# SDR family oxidoreductase minibinder: edit-by-edit notes

## Starting design and how it sits

The target is an SDR family oxidoreductase from the Terrabacteria group; the sequence used may be a single domain of it. The binder is a 92-residue minibinder. Every structure and outcome on this page is a model's prediction, and none has been checked at the bench.

Target sequence: MRRQWACELGPHGVRVVTLRTGGIPESMPDVTETAPFRQQMTDATLLGRPATLADVGRVAAFVVSDHARTLTSTQVNISCGALVD

Starting binder sequence: SGKERFIINIEIYVPKKQAKKAKKILEAEAKDLKKLPKDKKAIKSAKVSVKPADDGNPNFVNVNLHFDVEVDADSPEAKRLRKILEKLLAGQ

Backbone model:
């Protein structure tokens, strides 16, 4: 699916960034019922580990910083390889 | 320098059966993020919604956390926002 983005360069131009995390086992209850899904999420990664909620927070903090001011109208895959681009 | 406005979407891949619970948890987190200093409010809105899964798997959905944010990158408010984001959901 493709979103329509407007890149505005006015005085208050809006940056729009999407972080695609893939599965985050940490966000699920740690019980027997969810164990297969939590394992599936981990197994899908190329790095052998899924993103944690802390990882997501750190990337989000970077995205709003001036160091990331050129990032806009894009999706950033932070799934540790679980999602394909 | 100056204020910049951002729209940040965080799309989390979640089993459909867990989507309501995940949405509720993330909505609670979004409420906490809007408790910024009363002099300035960097987060203009924070919303949670459910969307089709990234990979099209019918047993999963994406839970989207949408932030509309405006900050001066060098301000104390921006530093606090970055710290809060670094700890997003980390205290669960």
């Amino acid at each position: 699916m493709r979103r329509q983005w407007a890149c505005e360069l006015g005085p208050h131009g809006v940056r729009v960034v999407t972080l695609r995390t893939g599965g985050i086992p940490e966000s699920m209850p740690d019980v027997t019922e969810t164990a297969p899904f939590r394992q599936q999420m981990t197994d899908a990664t190329l790095l052998g580990r899924p993103a944690t909620l802390a990882d997501v927070g750190r990337v989000a903090a970077f995205v709003v910083s001036d160091h990331a001011r050129t990032l806009t109208s894009t999706q950033v895959n932070i799934s540790c390889g679980a999602l394909v681009d | 320098s100056g204020k910049e406005r951002f729209i940040i979407n965080i799309e989390i891949y979640v089993p459909k059966k867990q989507a309501k619970k995940a949405k509720k948890i993330l909505e609670a987190e979004a409420k906490d993020l809007k408790k910024l200093p009363k002099d300035k409010k960097a987060i203009k809105s924070a919303k949670v919604s459910v969307k089709p899964a990234d990979d099209g798997n019918p047993n999963f959905v994406n839970v989207n956390l949408h932030f509309d944010v405006e900050v001066d990158a060098d301000s104390p408010e921006a530093k606090r926002l970055r710290k809060i984001l670094e700890k997003l959901l980390a205290g669960q």

In the starting model, the binder's strand 1 lay alongside a target strand, and backbone hydrogen bonds joined the two from target R15 to T21. Binder E4 formed a salt bridge with target R15, and binder D54 formed one with target R20. At the end of strand 1, binder P15 sat against target M28, F37 and M41, with binder F60 also on F37. Binder helix 2 covered a second patch, where R82 and L85 met target V64 and E86 met target R58. Just beyond the helix, binder L89 touched target L53.

Each mutant below is compared with the parent sequence, meaning the best design up to that point.

## L85M

L85 sits on binder helix 2, where its side chain rested on target V64. The edit swapped one apolar side chain for a longer, more flexible one.

L85M vs. the parent sequence: predicted weaker. M85 touched target A60 instead of V64. Leucine's more compact shape probably suited this patch better. The parent sequence stayed as it was.

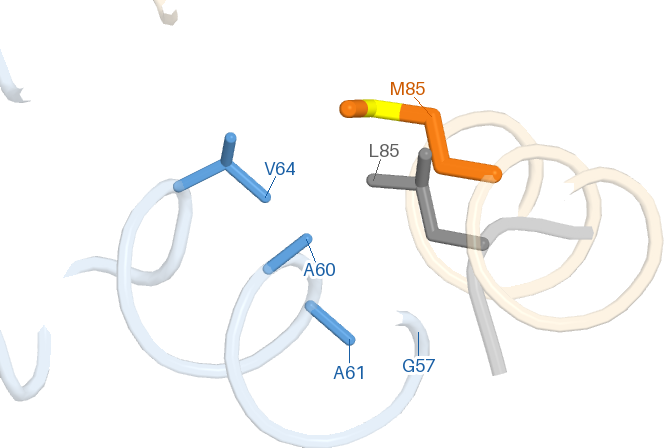
Close-up of L85M with target G57, A60, A61 and V64; the old side chain is gray, the new one orange and the target's residues blue. In every panel, a dashed line is a polar contact in that particular model; the discussion ignores those that don't recur across predictions.

## F6I

F6 is on binder strand 1, where its ring lay against target R15 and V64. Isoleucine is smaller and has no aromatic ring.

Predicted binding by the F6I mutant surpassed that of the parent sequence. I6 met the same two target residues, so the contacts alone don't explain the gain; a smaller apolar side chain may simply fit better here. F6I was carried forward.

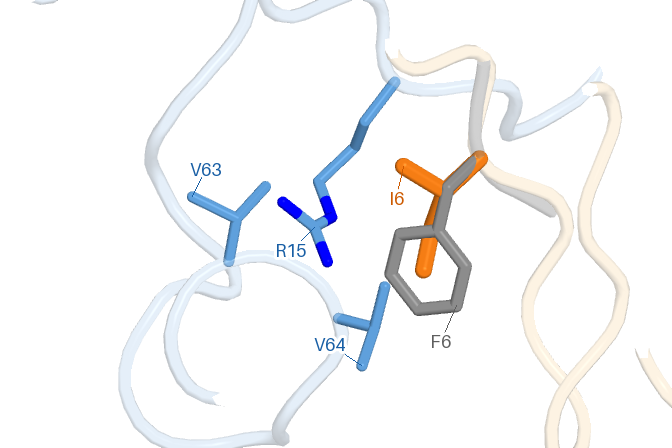
Close-up of F6I with target R15, V63 and V64.

## F60V

F60, on binder strand 3, reached target F37 and Q40. Valine keeps the apolar character but is much smaller.

Regarding the target, the F60V mutant was predicted to be a worse binder than the parent sequence. V60 had no lasting contact with the target. New contacts from binder I12 to target T21 and from binder Q18 to target T34 evidently did not make up for it. The likely reason is size: valine is too short to replace the ring. The edit was dropped.

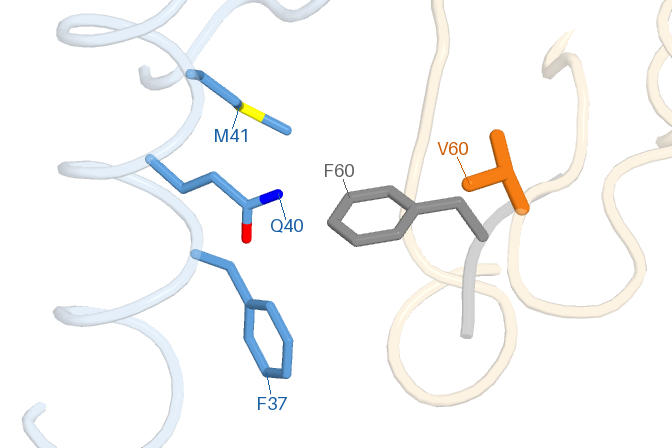
Close-up of F60V with target F37, Q40 and M41.

## E11F/L85V

E11, on binder strand 1, lay against target T18, and its backbone bonded with target L19 and T21. L85, on helix 2, was only loosely placed near target G57 in this parent model. The mutant put an aromatic ring at 11 and a shorter apolar side chain at 85.

Consider E11F/L85V, which was predicted to worsen binding. F11 kept the backbone pairing but moved its side chain from target T18 to R20, while V85 touched target V56 and G57. Binder I12 also lost target I24. Trading a charged side chain for a bulky ring beside an arginine may have hurt, but the two edits can't be separated. Neither was kept.

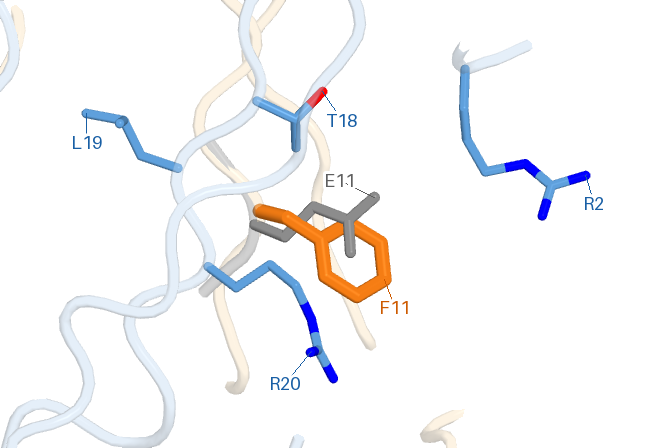
Close-up of E11F with target R2, T18, L19 and R20.

## L89F

L89 follows binder helix 2. In the current parent model it had no lasting contact with the target, although it had touched L53 in the starting design. Phenylalanine is larger and aromatic.

Predicted target affinity of the L89F mutant, versus the parent sequence: higher. F89 reached target L53, and binder L85 gained target A61, while binder I7 lost target V14. The larger apolar side chain probably covers L53 more reliably. L89F was carried forward.

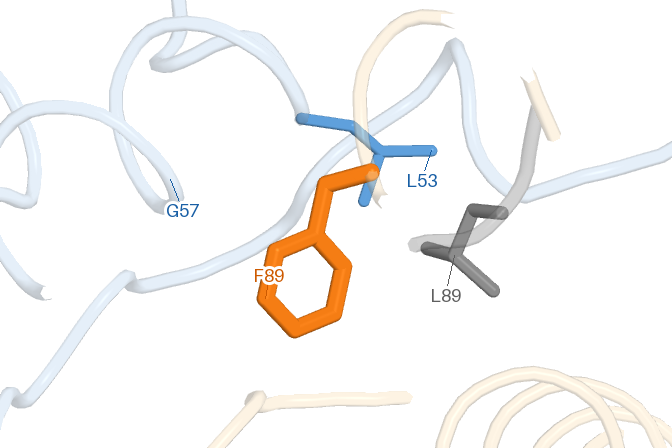
Close-up of L89F with target L53 and G57, the old binder laid onto the new pose.

## N9D/F89Y

N9, on binder strand 1, paired through its backbone with target V17 and L19 and touched T18. F89 sat on target L53. The mutant gave position 9 a negative charge and added a hydroxyl to the ring at 89.

Introduced into the binder, N9D/F89Y gave a predicted affinity that was severely compromised. D9 kept all of N9's contacts, but Y89 left target L53 for S27. The polar hydroxyl may suit the apolar L53 site poorly, though the new charge at 9 could be equally to blame. Both edits were dropped.

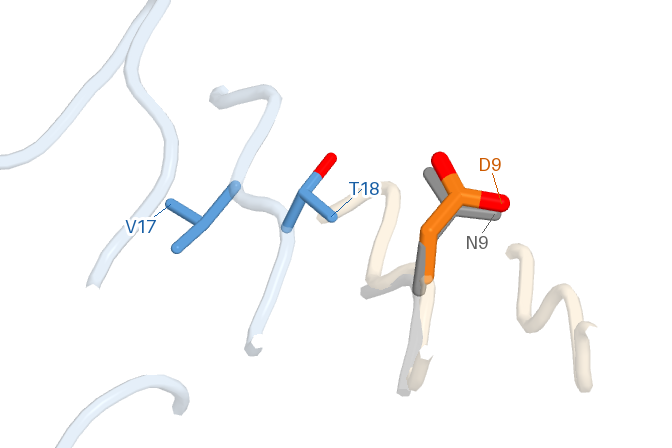
Close-up of N9D with target V17 and T18.

## I7V

I7, on binder strand 1, paired through its backbone with target R15 and V17 and rested its side chain on V16. Valine is slightly smaller and equally apolar.

I7V vs. the parent sequence: predicted about equivalent. V7 kept every one of those contacts, although binder Q18 lost target M28. So small a change in an apolar side chain probably matters little here. The parent sequence was retained.

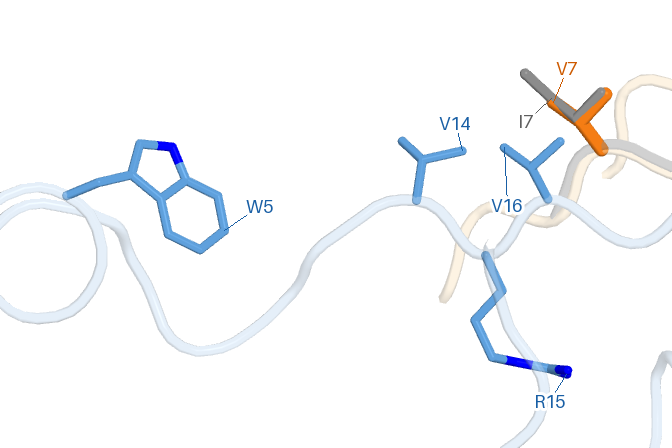
Close-up of I7V with target W5, V14, R15 and V16.

## V14K/L85K

V14, near the end of binder strand 1, had only a marginal contact with target M41. L85 lay against target A60, A61 and V64. The mutant placed a lysine at each position.

Predicted binding by the V14K/L85K mutant trailed that of the parent sequence. K14 formed a hydrogen bond with target S27, but K85 gave up the apolar patch for a slight contact with D66, and the whole binder shifted. A charged side chain is probably a poor replacement for leucine at 85, although the pair was not split. Neither lysine was kept.

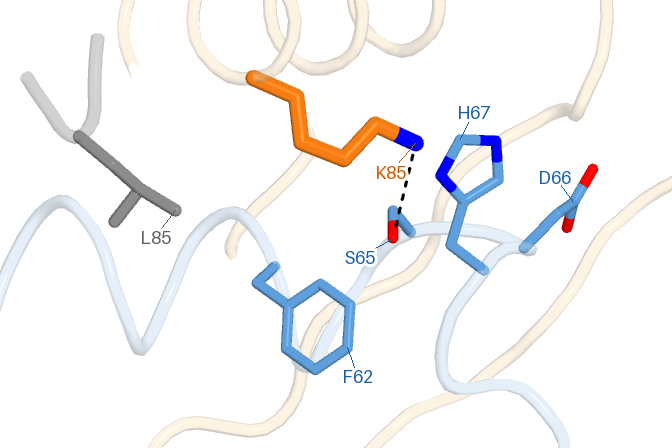
Close-up of L85K with target F62, S65, D66 and H67, the old binder laid onto the new pose.

## V14N

The same V14, with its marginal contact to target M41, was changed to a polar, uncharged asparagine.

Regarding the target, the V14N mutant was predicted to be about as good a binder as the parent sequence. N14 touched M41 just as lightly. With so little contact to lose, polarity probably counts for little at this position. V14 stayed.

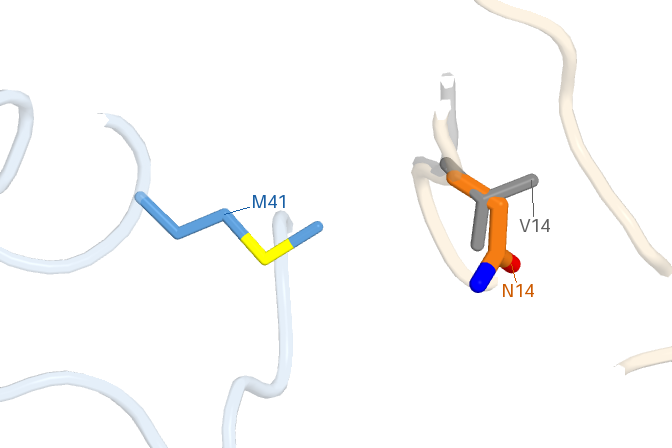
Close-up of V14N with target M41.

## Y13P/A73L

Y13, on binder strand 1, touched target G22 and paired with it through the backbone. A73, in a binder loop, sat against target D66. The mutant put a rigid proline at 13 and a larger apolar side chain at 73.

Consider Y13P/A73L, which was predicted to improve binding. P13 still touched target G22 but lost the backbone bond. L73 turned from D66 to target V64 and S65. Elsewhere, binder E11 formed a salt bridge with target R20, and binder R82 bonded to the backbone of V64. The added apolar contact at 73 may have helped, but neither edit can be credited alone. Both were carried forward.

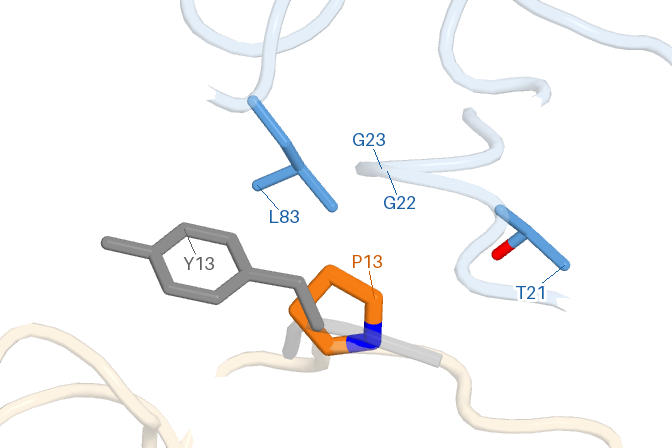
Close-up of Y13P with target T21, G22, G23 and L83.

## R5T/L73H

R5, on binder strand 1, touched target V14 and paired through its backbone with R15. L73 lay on target V64 and S65. The mutant shortened position 5 and made position 73 polar.

Predicted target affinity of the R5T/L73H mutant, versus the parent sequence: similar. T5 kept its contacts and added a backbone bond to target G13, while H73 met S65 and D66. Binder R82 lost its contacts with target A61 and V64. Gains and losses may have offset each other. The parent sequence was kept.

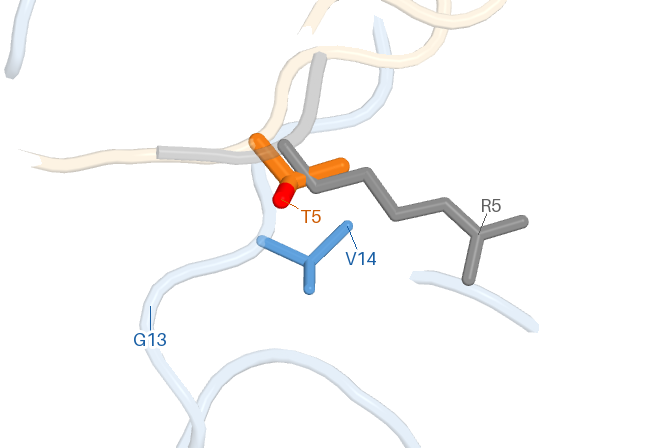
Close-up of R5T with target G13 and V14.

## E11R

E11 now held a salt bridge with target R20, besides its backbone bonds to L19 and T21. Arginine reverses the charge.

Introduced into the binder, E11R gave a predicted affinity that was roughly conserved. R11 kept the backbone bonds, touched target T18 and formed a hydrogen bond with Q75, despite lying near the like-charged R20. The new bond may have made up for the lost salt bridge. The edit was not adopted.

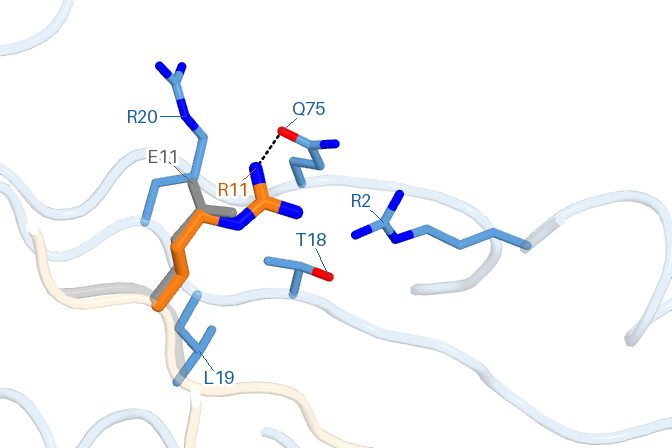
Close-up of E11R with target R2, T18, L19, R20 and Q75.

## K21R

K21, on binder helix 1, lay at the edge of the interface with a faint contact to target P29. The edit kept the positive charge.

K21R vs. the parent sequence: predicted about equivalent. R21 rested more firmly on target P29, but one more contact at the rim probably adds little. K21 stayed.

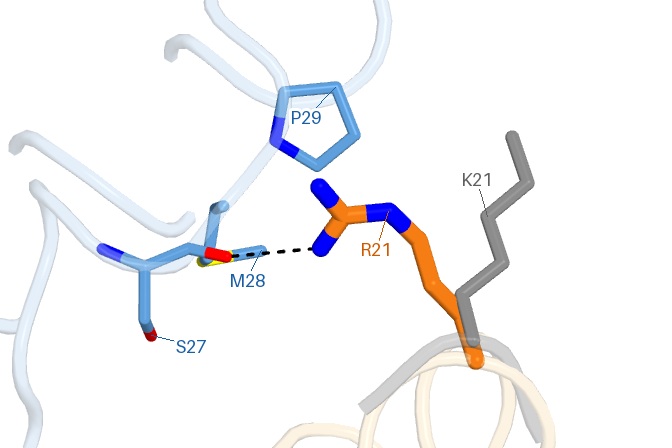
Close-up of K21R with target S27, M28 and P29.

## E4D/I12Y

E4 formed the salt bridge with target R15, and I12 touched target T21 and I24; both are on binder strand 1. The mutant shortened the acid at 4 and put a larger, aromatic side chain at 12.

Predicted binding by the E4D/I12Y mutant trailed that of the parent sequence. D4 lost target R15, and Y12 kept I24 but not T21. Binder E11 also lost its salt bridge with target R20. Aspartate is probably too short to hold R15, though the tyrosine may share the blame. Neither edit was kept.

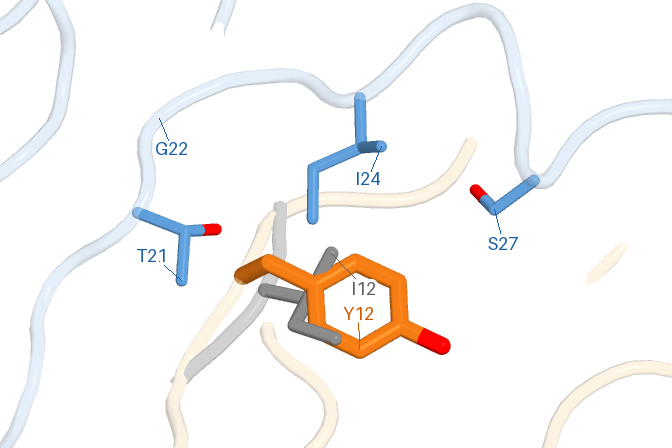
Close-up of I12Y with target T21, G22, I24 and S27.

## V69R

V69, on binder strand 3, made no lasting contact with the target. Arginine is far larger and charged.

Regarding the target, the V69R mutant was predicted to be a much worse binder than the parent sequence. R69 did not touch the target either, yet binder E11 swapped its salt bridge from target R20 to R2, and binder L73 lost V64. These shifts don't fully explain so large a drop; the bulky charge may have disturbed the binder itself. V69 stayed.

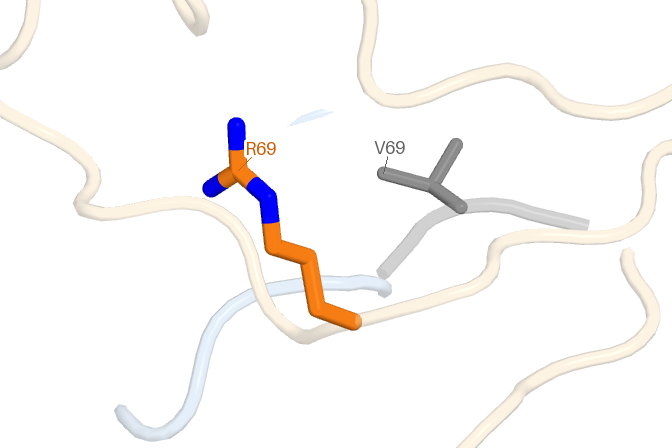
Close-up of V69R, the old binder laid onto the new pose, with no target residue close enough to be drawn.

## L73E/F89L

L73 lay on target V64 and S65, and F89 on target L53. The mutant put a negative charge at 73 and returned 89 to leucine.

Consider L73E/F89L, which was predicted to worsen binding greatly. L89 still touched L53, but E73 sat beside target D66, which is also negative. Repulsion between the two acids is a plausible cause, with an unknown share from the smaller side chain at 89. Both edits were dropped.

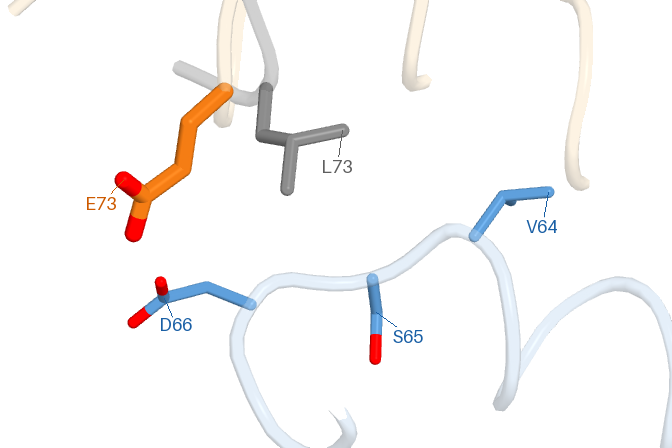
Close-up of L73E with target V64, S65 and D66.

## I7A/E11L

I7 touched target V14 and V16 and paired through its backbone with R15 and V17. E11 held the salt bridge with target R20. The mutant trimmed position 7 and removed the charge at 11.

Predicted target affinity of the I7A/E11L mutant, versus the parent sequence: similar. A7 kept the backbone pairing and V16, while L11 kept its backbone bonds and touched target T18. The unchanged backbone pairing may have cushioned the side-chain losses. The parent sequence stood.

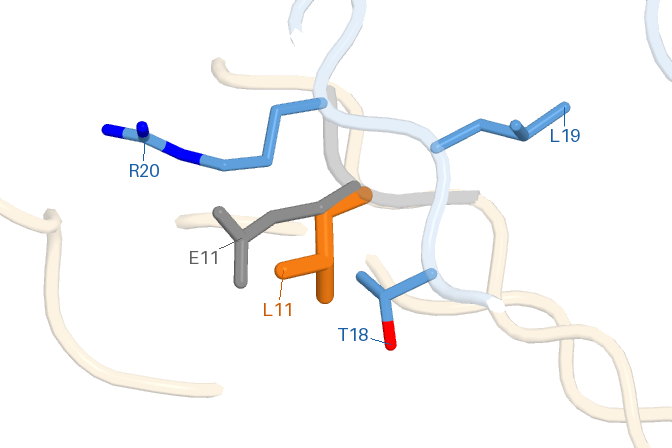
Close-up of E11L with target T18, L19 and R20.

## Final design

The best design overall carries F6I, Y13P, A73L and L89F. It was predicted to bind far better than the starting design, with a confidently modelled interface.

Final binder sequence: SGKERIIINIEIPVPKKQAKKAKKILEAEAKDLKKLPKDKKAIKSAKVSVKPADDGNPNFVNVNLHFDVEVDLDSPEAKRLRKILEKLFAGQ

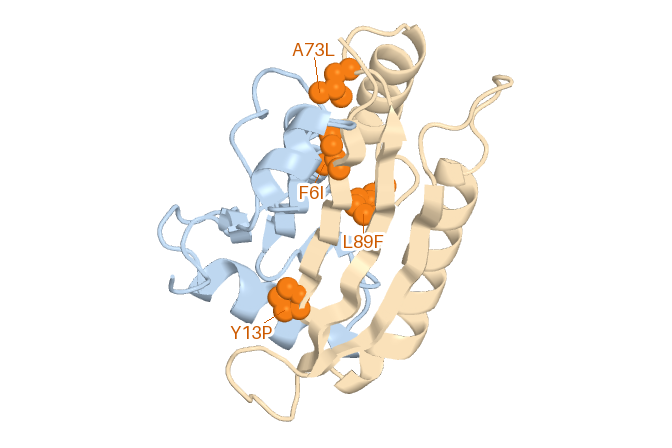
The whole final complex, with the target pale blue, the binder pale orange and the side chains that differ from the start shown as orange spheres.

## What this target wants from a binder

The predictions favor a binder strand paired with target residues 15 to 21. That backbone pairing persisted through changes at binder positions 5, 7, 9 and 11, and side chains there often had some freedom. Position 7 accepted valine, and alanine in a pair. Position 11 accepted arginine, and leucine in a pair, so its salt bridge with target R20 looks helpful at most. Phenylalanine at 11 appeared only in a weaker pair.

Apolar side chains of the right size matter more. The predictions favor isoleucine over phenylalanine at 6, phenylalanine over valine at 60 to reach target F37, and phenylalanine over leucine at 89 to cover target L53. At 85, leucine is the safest choice: methionine alone was weaker, and valine and lysine appeared only in weaker pairs.

At 73, leucine came in with a gain and histidine was tolerated, each alongside another edit. Glutamate is best avoided there, close to target D66. Keeping glutamate at 4, opposite target R15, also looks prudent, though aspartate was tried only together with I12Y. Finally, a position that never touches the target still needs care, as arginine at 69 showed.